The target is the alginate biosynthesis protein AlgF from Rhodobacterales.

Target sequence: MISLEFRILCIAVAFWAASSALAQDNSLYTEAASDDASFVRFVGFQGGTLASFAGKTFDLSLVDAGAYIPVSSSTLEDVPAGRFQTVLRKVDGSVVTVVEAARNRQTKVFLFLINTTQQPLELRLADNSATVIEAVPSGESGQRGVNPVSVSLGVFAQGADNPLGAFDVQLQRGQNLSFVATEQGIELIENSFGPVAK

Starting nanobody, numbered sequentially along the chain: QVQLQESGGGLVEAGGSLRLSCLGSGLTSRLLIMGWFRQAPGKEREFVASILLLLDTTNYADSVKGRFTISRDNAKNTVYLQMSSLKPEDTAVYYCAGLDLSGDYVWGQGTQVTVSS

Predicted structure:
């Protein structure tokens, strides 16, 4: 009794929900993050590698590099619900965990500076004409809600006149961008979400 | 590519108020700064006010601080200049301007403001 129109409709919904490459692919097939979820991403790890965080093992082969993994805070040691964290593996093999600034919304672009270097950093216009995120201490993060414009941004050591790295970006409403700083340089990551960890 | 259109100019008595509007169209996402300049007869064009679109931070010429306010309506692609406590020396053609990432200016056609004593 199932008509062709019903099968086409089901297939269309599945296509809409099943796209793993699109930012909106989490709507129908991906288990929604629980109300107690926290969010962790792993930067500088090899694909297919297992990683430990807060007493839990994560299979990084299941996630795109740098994507946040939603995970119930009840399965983690000392991680409250709603927390965002970056776990970065440095070139020398050491691991740094940075607690990110709390999220609010949503009508702006949010910029994040994740500082794993040994010195305070800040985010400025690349021409040094305005500060966007004030000095972020070593091992910490900062954030700023900004308007969606095209802009050149740079990461600067506090007190420096020249950027450590600069980026031309076209900021779009609802976009979130992270400037992840290491001693080797600045990596710009658009924030995304992977599957819920089990 | 970007076009700017001013409106709201006119004749006003000294001590009065007026609001200028600047509607942007086209590739307005390429603009970093929007602002207002003015030109009185026989004088060079001078800066009045600007707004940095990334942060909504504002800057004003000393001659207008405390009297003029620049603001924007992101939903309407519009920048405003609220002028208060107007003086005869504020009489000028007011130009909306945009500055893009390449450092190039875009100008509107101008709107006349006349302040009578």
């Amino acid at each position: 009794m199932i008509s062709l129109e019903f099968r086409i409709l089901c297939i269309a919904v599945a296509f809409w929900a099943a796209s793993s490459a699109l930012a909106q692919d989490n709507s129908l097939y991906t288990e929604a993050a629980s109300d107690d979820a926290s969010f962790v991403r792993f930067v500088g790890f090899q694909g297919g590698t297992l990683a430990s965080f807060a007493g839990k093992t994560f299979d990084l082969s299941l996630v795109d590099a740098g994507a946040y993994i939603p995970v119930s805070s009840s399965t983690l040691e000392d991680v409250p619900a709603g927390r965002f964290q970056t776990v970065l593996r440095k070139v020398d093999g050491s691991v740094v965990t940075v607690v990110e600034a709390a999220r609010n919304r949503q009508t702006k672009v949010f910029l994040f500076l994740i500082n794993t270097t040994q010195q305070p950093l800040e985010l400025r216009l690349a021409d040094n004409s305005a500060t966007v995120i004030e000095a972020v201490p070593s091992g910490e993060s900062g954030q700023r809600g900004v308007n969606p414009v095209s802009v050149s941004l740079g990461v600067f050591a506090q007190g420096a006149d020249n950027p450590l790295g600069a980026f031309d970006v076209q900021l779009q409403r609802g976009q979130n961008l992270s400037f992840v700083a290491t001693e080797q340089g600045i990596e710009l990551i658009e924030n995304s979400f992977g599957p819920v960890a089990k | 590519q970007v076009q700017l259109q001013e409106s709201g100019g006119g004749l006003v008595e000294a001590g009065g108020s007026l609001r200028l509007s600047c509607l942007g169209s086209g590739l307005t996402s390429r603009l970093l700064i929007m602002g207002w300049f003015r030109q009185a007869p026989g004088k060079e064009r001078e800066f009045v006010a600007s707004i940095l679109l990334l942060l909504d931070t504002t800057n004003y010429a000393d001659s207008v601080k405390g009297r003029f306010t620049i603001s924007r309506d992101n939903a309407k692609n519009t920048v405003y200049l609220q002028m208060s406590s107007l003086k005869p020396e504020d009489t000028a053609v007011y130009y909306c301007a945009g500055l893009d990432l390449s450092g190039d200016y875009v100008w509107g056609q101008g709107t006349q403001v006349t302040v009578s004593s």

All structures here are models, and every effect on binding is an estimate that no experiment has tested.

## L32T and L54Y

Would L32T with L54Y make the binder better? Probably not; predicted binding is worse. In the parent, the best design so far, L32 rests on target V151. L54 lies against target V146, V149 and V151 and forms a backbone hydrogen bond with N147. The variant has no reliable pose. Both substitutions bring hydroxyl groups to a greasy patch, which may explain the loss.

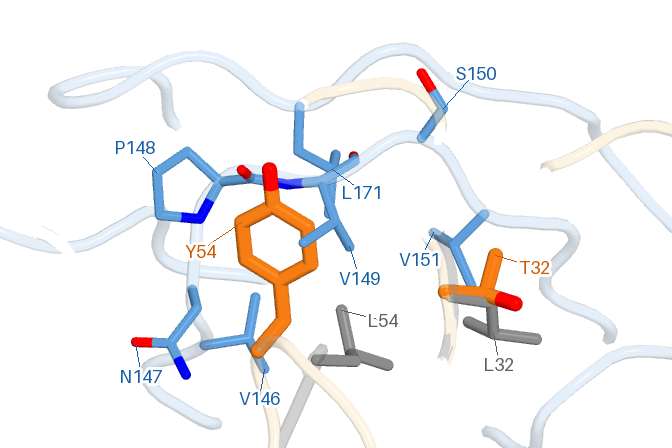
L32T and L54Y overlaid on the parent's pose near target V146, V149 and V151, with old side chains gray, new ones orange and target residues blue. The close-ups each come from a single predicted structure, whose polar contacts are dashed; the text goes by what most predictions agree on, which may be fewer bonds.

## L31I and L55I

Is a variant with L31I and L55I expected to bind better or worse than the parent? Neither; it looks about the same. Binder position 31 only grazes target V149 either way. The pose moves, and I55 meets target R144 and V146 where L55 met V132, apparently an even trade. The parent stays.

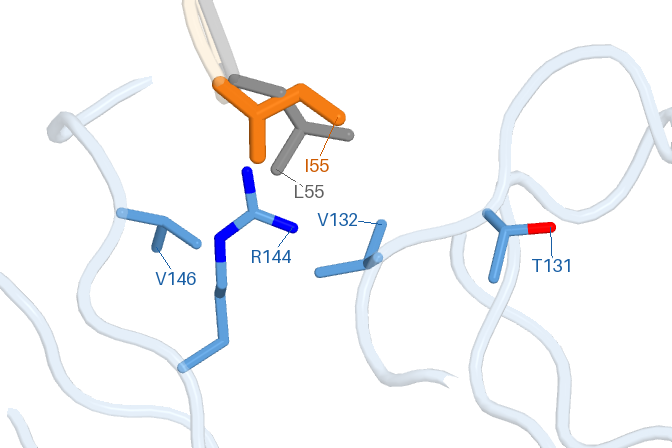
L55I near target V132, R144 and V146, with the old binder overlaid on the new pose.

## L52F and L54I

Would skipping L52F with L54I mean missing a better binder? No, predicted binding declines. The parent's L52 touches target L125, and its L54 sits among three target valines, but the variant finds no dependable pose. Both replacements are hydrophobic, so shape may matter here as well as greasiness.

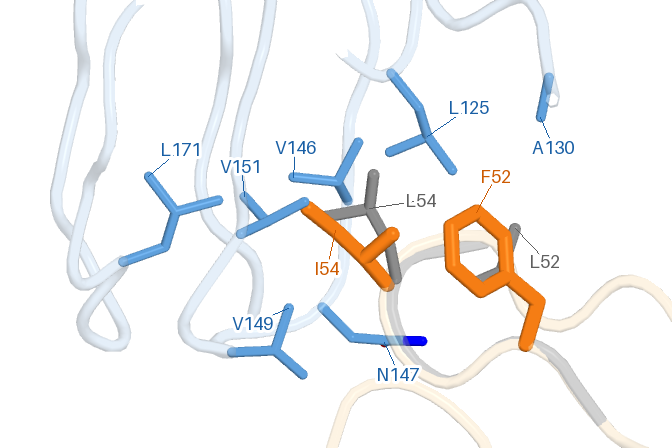
L52F and L54I overlaid on the parent's pose near target L125, V146, V149 and V151.

## L53V and L99K

Would ordering L53V with L99K give a better binder? Yes, a far better one, by prediction. V53 keeps the backbone hydrogen bond to target N147 and adds packing against V149. As the pose adjusts, binder L32 also reaches V149. Position 99 has no lasting target contact before or after. Snugger packing is a plausible cause, though neither substitution is tried alone. Both carry forward.

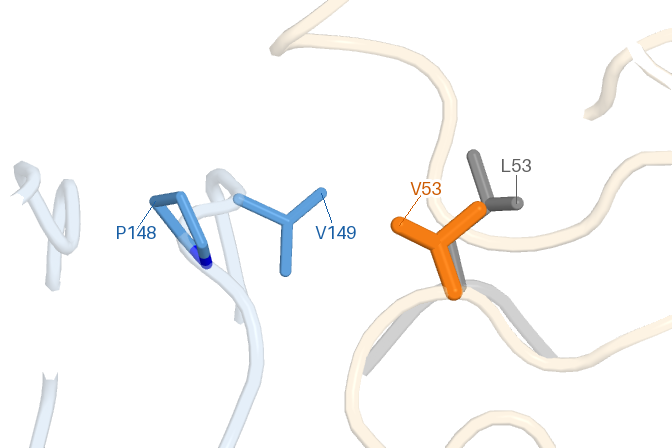
L53V beside target P148 and V149.

## S29Q and L55P

True or false: S29Q with L55P would cost some binding. True, and the predicted loss is large. In the parent, S29 pairs backbone to backbone with target S150, while L55 now touches target V132 and R144. No convincing pose emerges for the variant. Proline restricts the backbone and could distort CDR2, but glutamine may contribute too.

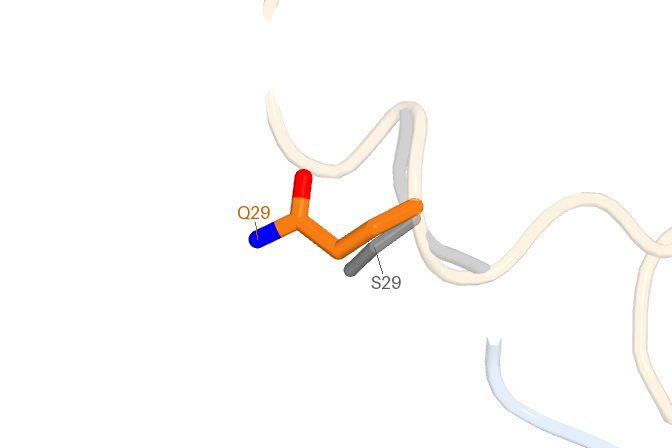
S29Q overlaid on the parent's pose, with no target residue close enough to draw.

## L54S and L101I

Is the variant with L54S and L101I predicted to be the better binder? No, it is predicted to be far worse. Binder L54 and L101 both lean on target V151, with L101 also touching S150, and the variant cannot be placed reliably. Serine is probably too small and polar to cover the valines as L54 does, although I101 may share the blame.

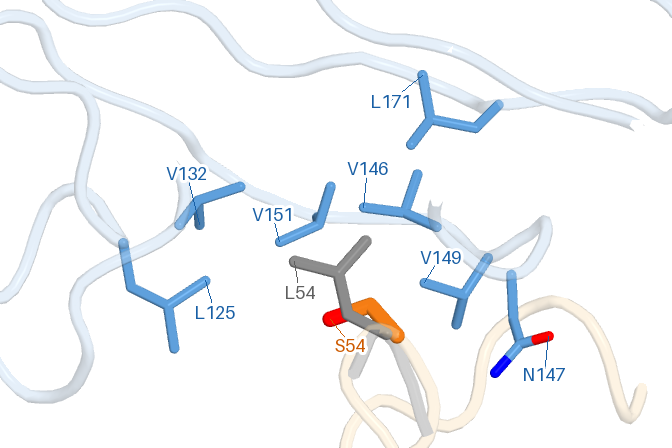
L54S overlaid on the parent's pose near target V146, V149 and V151.

## L52F and L54W

Would L52F with L54W improve the binder? Probably not; modelled binding is far worse. Two large rings replace the leucines that meet target L125 and the valine patch, and the pose becomes uncertain. Crowding is a reasonable guess, though the two effects cannot be separated.

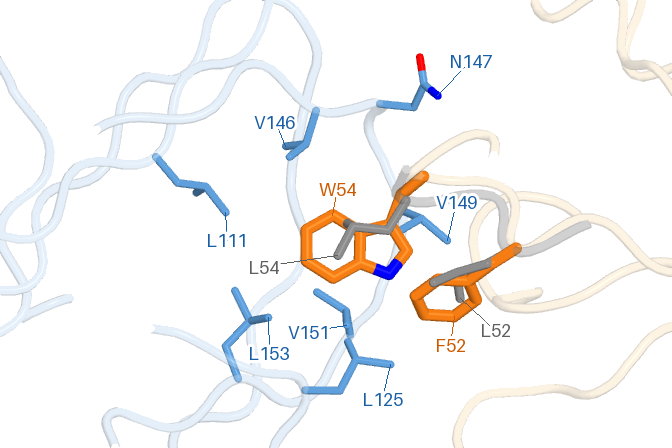
L52F and L54W overlaid on the parent's pose near target L125, V146, V149 and V151.

## R30L and K99R

Do R30L and K99R together raise or lower predicted binding? Neither; it is about the same. Binder position 30 just brushes target S150 as either arginine or leucine, and position 99 stays positively charged and without a stable target contact. Little changes at the interface, and the parent is kept.

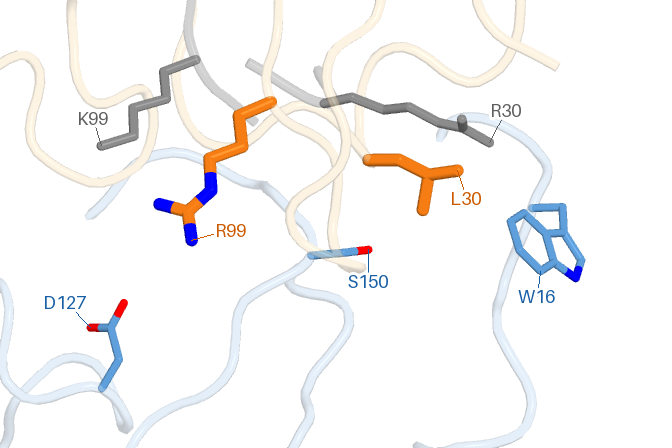
R30L and K99R with target W16, D127 and S150.

## L54F and L101Y

Would dropping L54F with L101Y mean losing a better binder? No, binding is expected to fall. F54 keeps the leucine's contacts and adds target L111, L125, V132, L153 and L171. Y101 adds target S152, and binder D56 gains a salt bridge to target K108. However, binder L32 loses V149 and L52 loses L125. The rings may displace their neighbors, so touching more of the target need not mean a better fit.

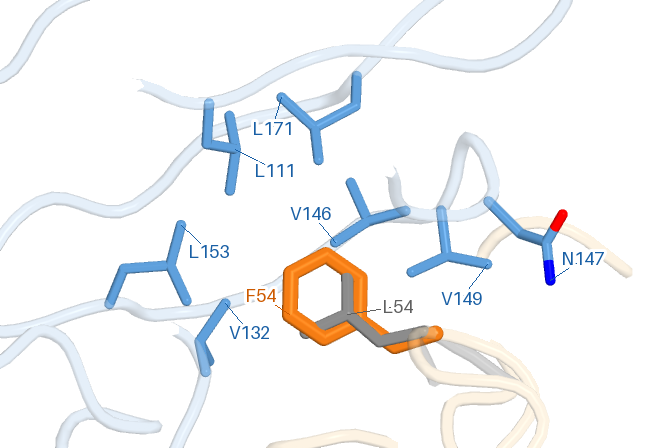
L54F among target L111, V132, V146, V149, L153 and L171.

## L101F

Would L101F alone give a better binder than the parent? Yes, a better one is predicted. The pose shifts, and F101 keeps the leucine's packing on target S150 and V151 while extending to S152 and D168. A broad, flat ring probably covers this stretch of strand more fully. This variant becomes the parent.

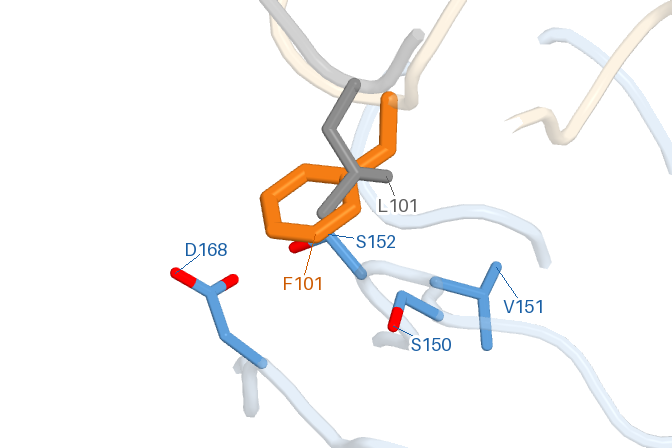
L101F against target S150, V151, S152 and D168.

## M34R and D100N

True or false: M34R with D100N would weaken binding. False; predicted binding improves. Neither binder position holds a steady contact with the target before or after, so contacts do not explain the gain. The pose does move, and the pair makes the binder more positive, so an indirect effect is possible. Both substitutions are kept.

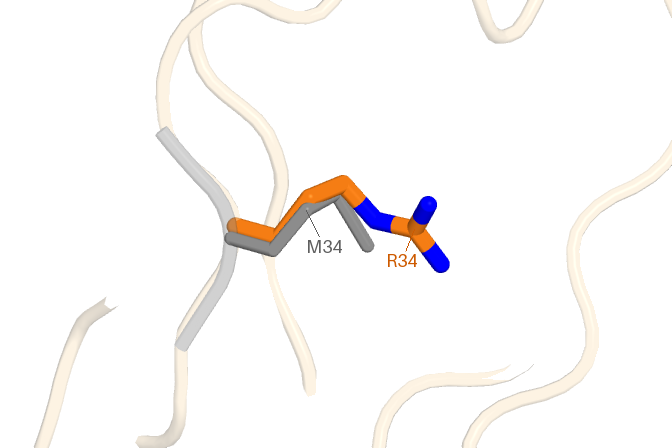
M34R, with no target residue close enough to draw.

## L55R and D56E

Is the variant with L55R and D56E predicted to outperform the parent? No, it is predicted to do much worse. The parent's L55 rests on target V132, and its D56 hydrogen-bonds to target N147. The variant has no trustworthy pose. Arginine puts a charge at a hydrophobic contact near target R144, and the longer glutamate may miss N147; either could be responsible.

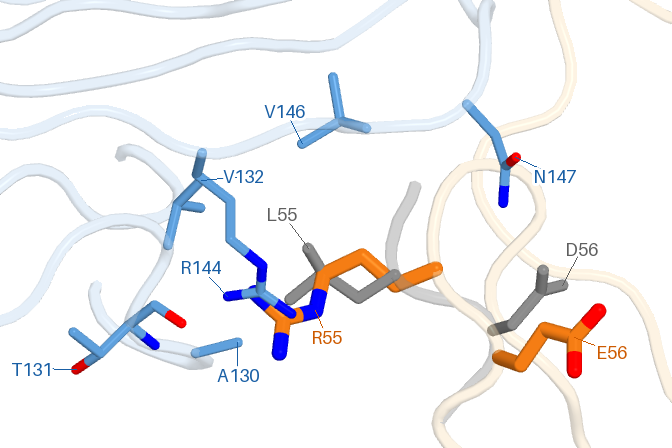
L55R and D56E overlaid on the parent's pose near target V132, R144 and N147.

## L32Q and F101L

Would L32Q with F101L make a stronger binder? Probably not; it looks far weaker in the model. The pose changes, and Q32 merely skims target V149 through S152, where L32 packed against V149 and V151. L101 retains target V151, S152 and D168 but loses S150. Undoing the earlier phenylalanine gain probably hurts, and polar glutamine likely suits the valines poorly.

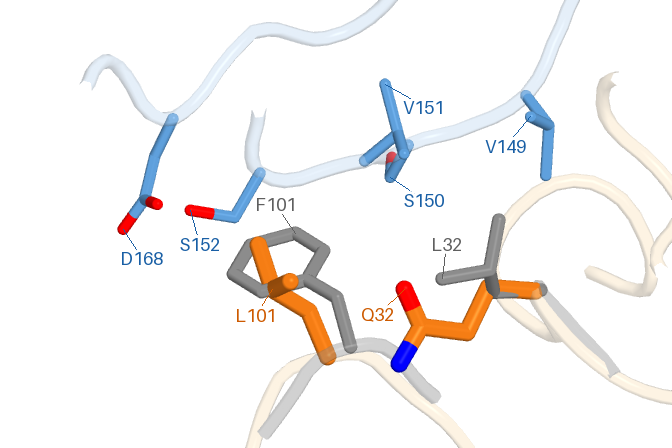
L32Q and F101L near target V149, S150, V151, S152 and D168, with the old binder overlaid on the new pose.

## F101I

Is F101I expected to bind better or worse than the parent? Worse; predicted binding drops. I101 still touches target V151 and D168 but gives up S150 and S152. Like leucine, isoleucine seems to cover less of this surface than the ring does, so F101 stays.

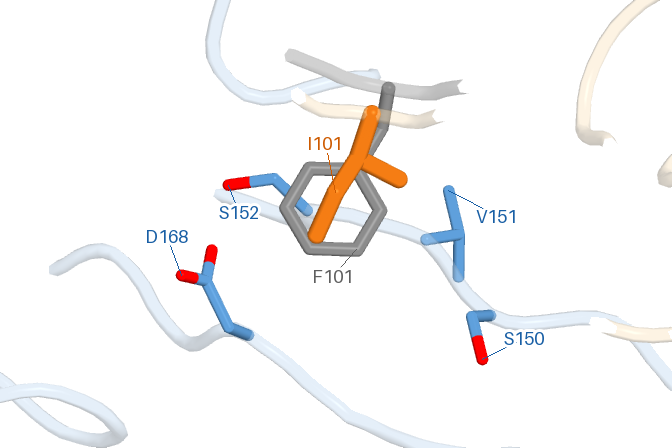
F101I beside target S150, V151, S152 and D168.

## L31I and L54D

Would leaving out L31I with L54D mean missing an improvement? No, predicted binding falls sharply. Binder L31 hardly touches target V149, whereas L54 nestles among the valines, and the variant yields no credible pose. Since L31I appears earlier in a neutral pair, the likelier cause is aspartate, whose charge is costly to bury against nonpolar side chains.

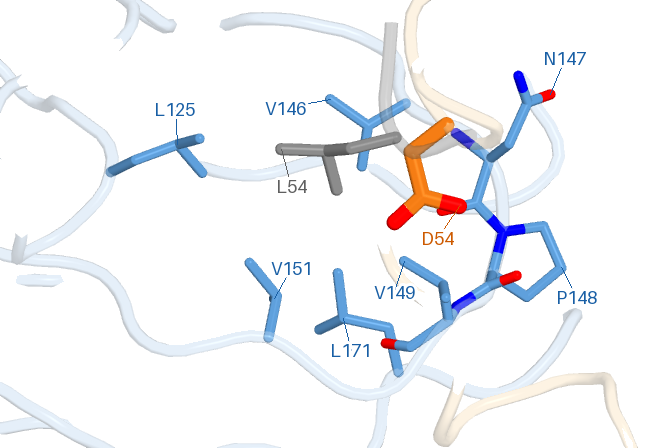
L54D overlaid on the parent's pose near target V146, N147, V149 and V151.

## What the target wants

The best design carries M34R, L53V, L99K, D100N and L101F. It is predicted to bind far better than the start, with a confidently modelled interface.

Final sequence: QVQLQESGGGLVEAGGSLRLSCLGSGLTSRLLIRGWFRQAPGKEREFVASILVLLDTTNYADSVKGRFTISRDNAKNTVYLQMSSLKPEDTAVYYCAGKNFSGDYVWGQGTQVTVSS

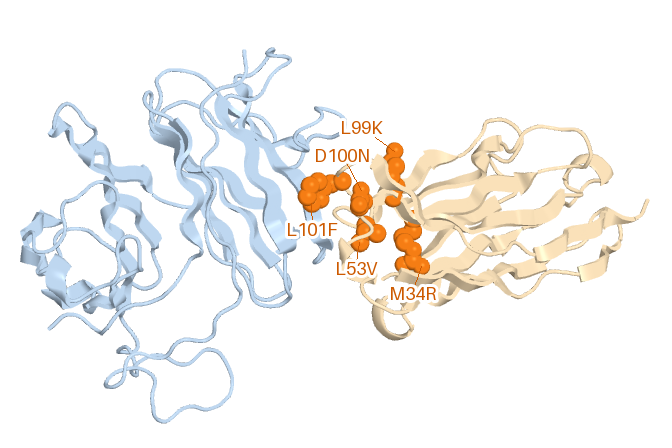
The final complex, with the target pale blue, the binder pale orange and side chains that differ from the start as orange spheres.

The predictions favor compact hydrophobic side chains over target V146, V149 and V151, supplied by binder L32, V53 and L54. Binder L52 and L55 extend this packing to target L125 and V132, and isoleucine appears tolerated at 55. At binder position 101, phenylalanine is favored over leucine or isoleucine, spanning target S150 to S152 and D168. Hydrogen bonds hold the loops in place: binder S29 pairs with the backbone of target S150, while V53, the L54 backbone and D56 all engage target N147. Binder R34, K99 and N100 arrive in favorable pairs but have no clear contact role.

The models argue for leaving L54 alone. Every variant that changes it fares worse, whether the replacement is polar, charged, aromatic or isoleucine, though each also carries a second substitution. With the same caveat, they disfavor polar residues at binder position 32, phenylalanine at 52, and proline or arginine at 55.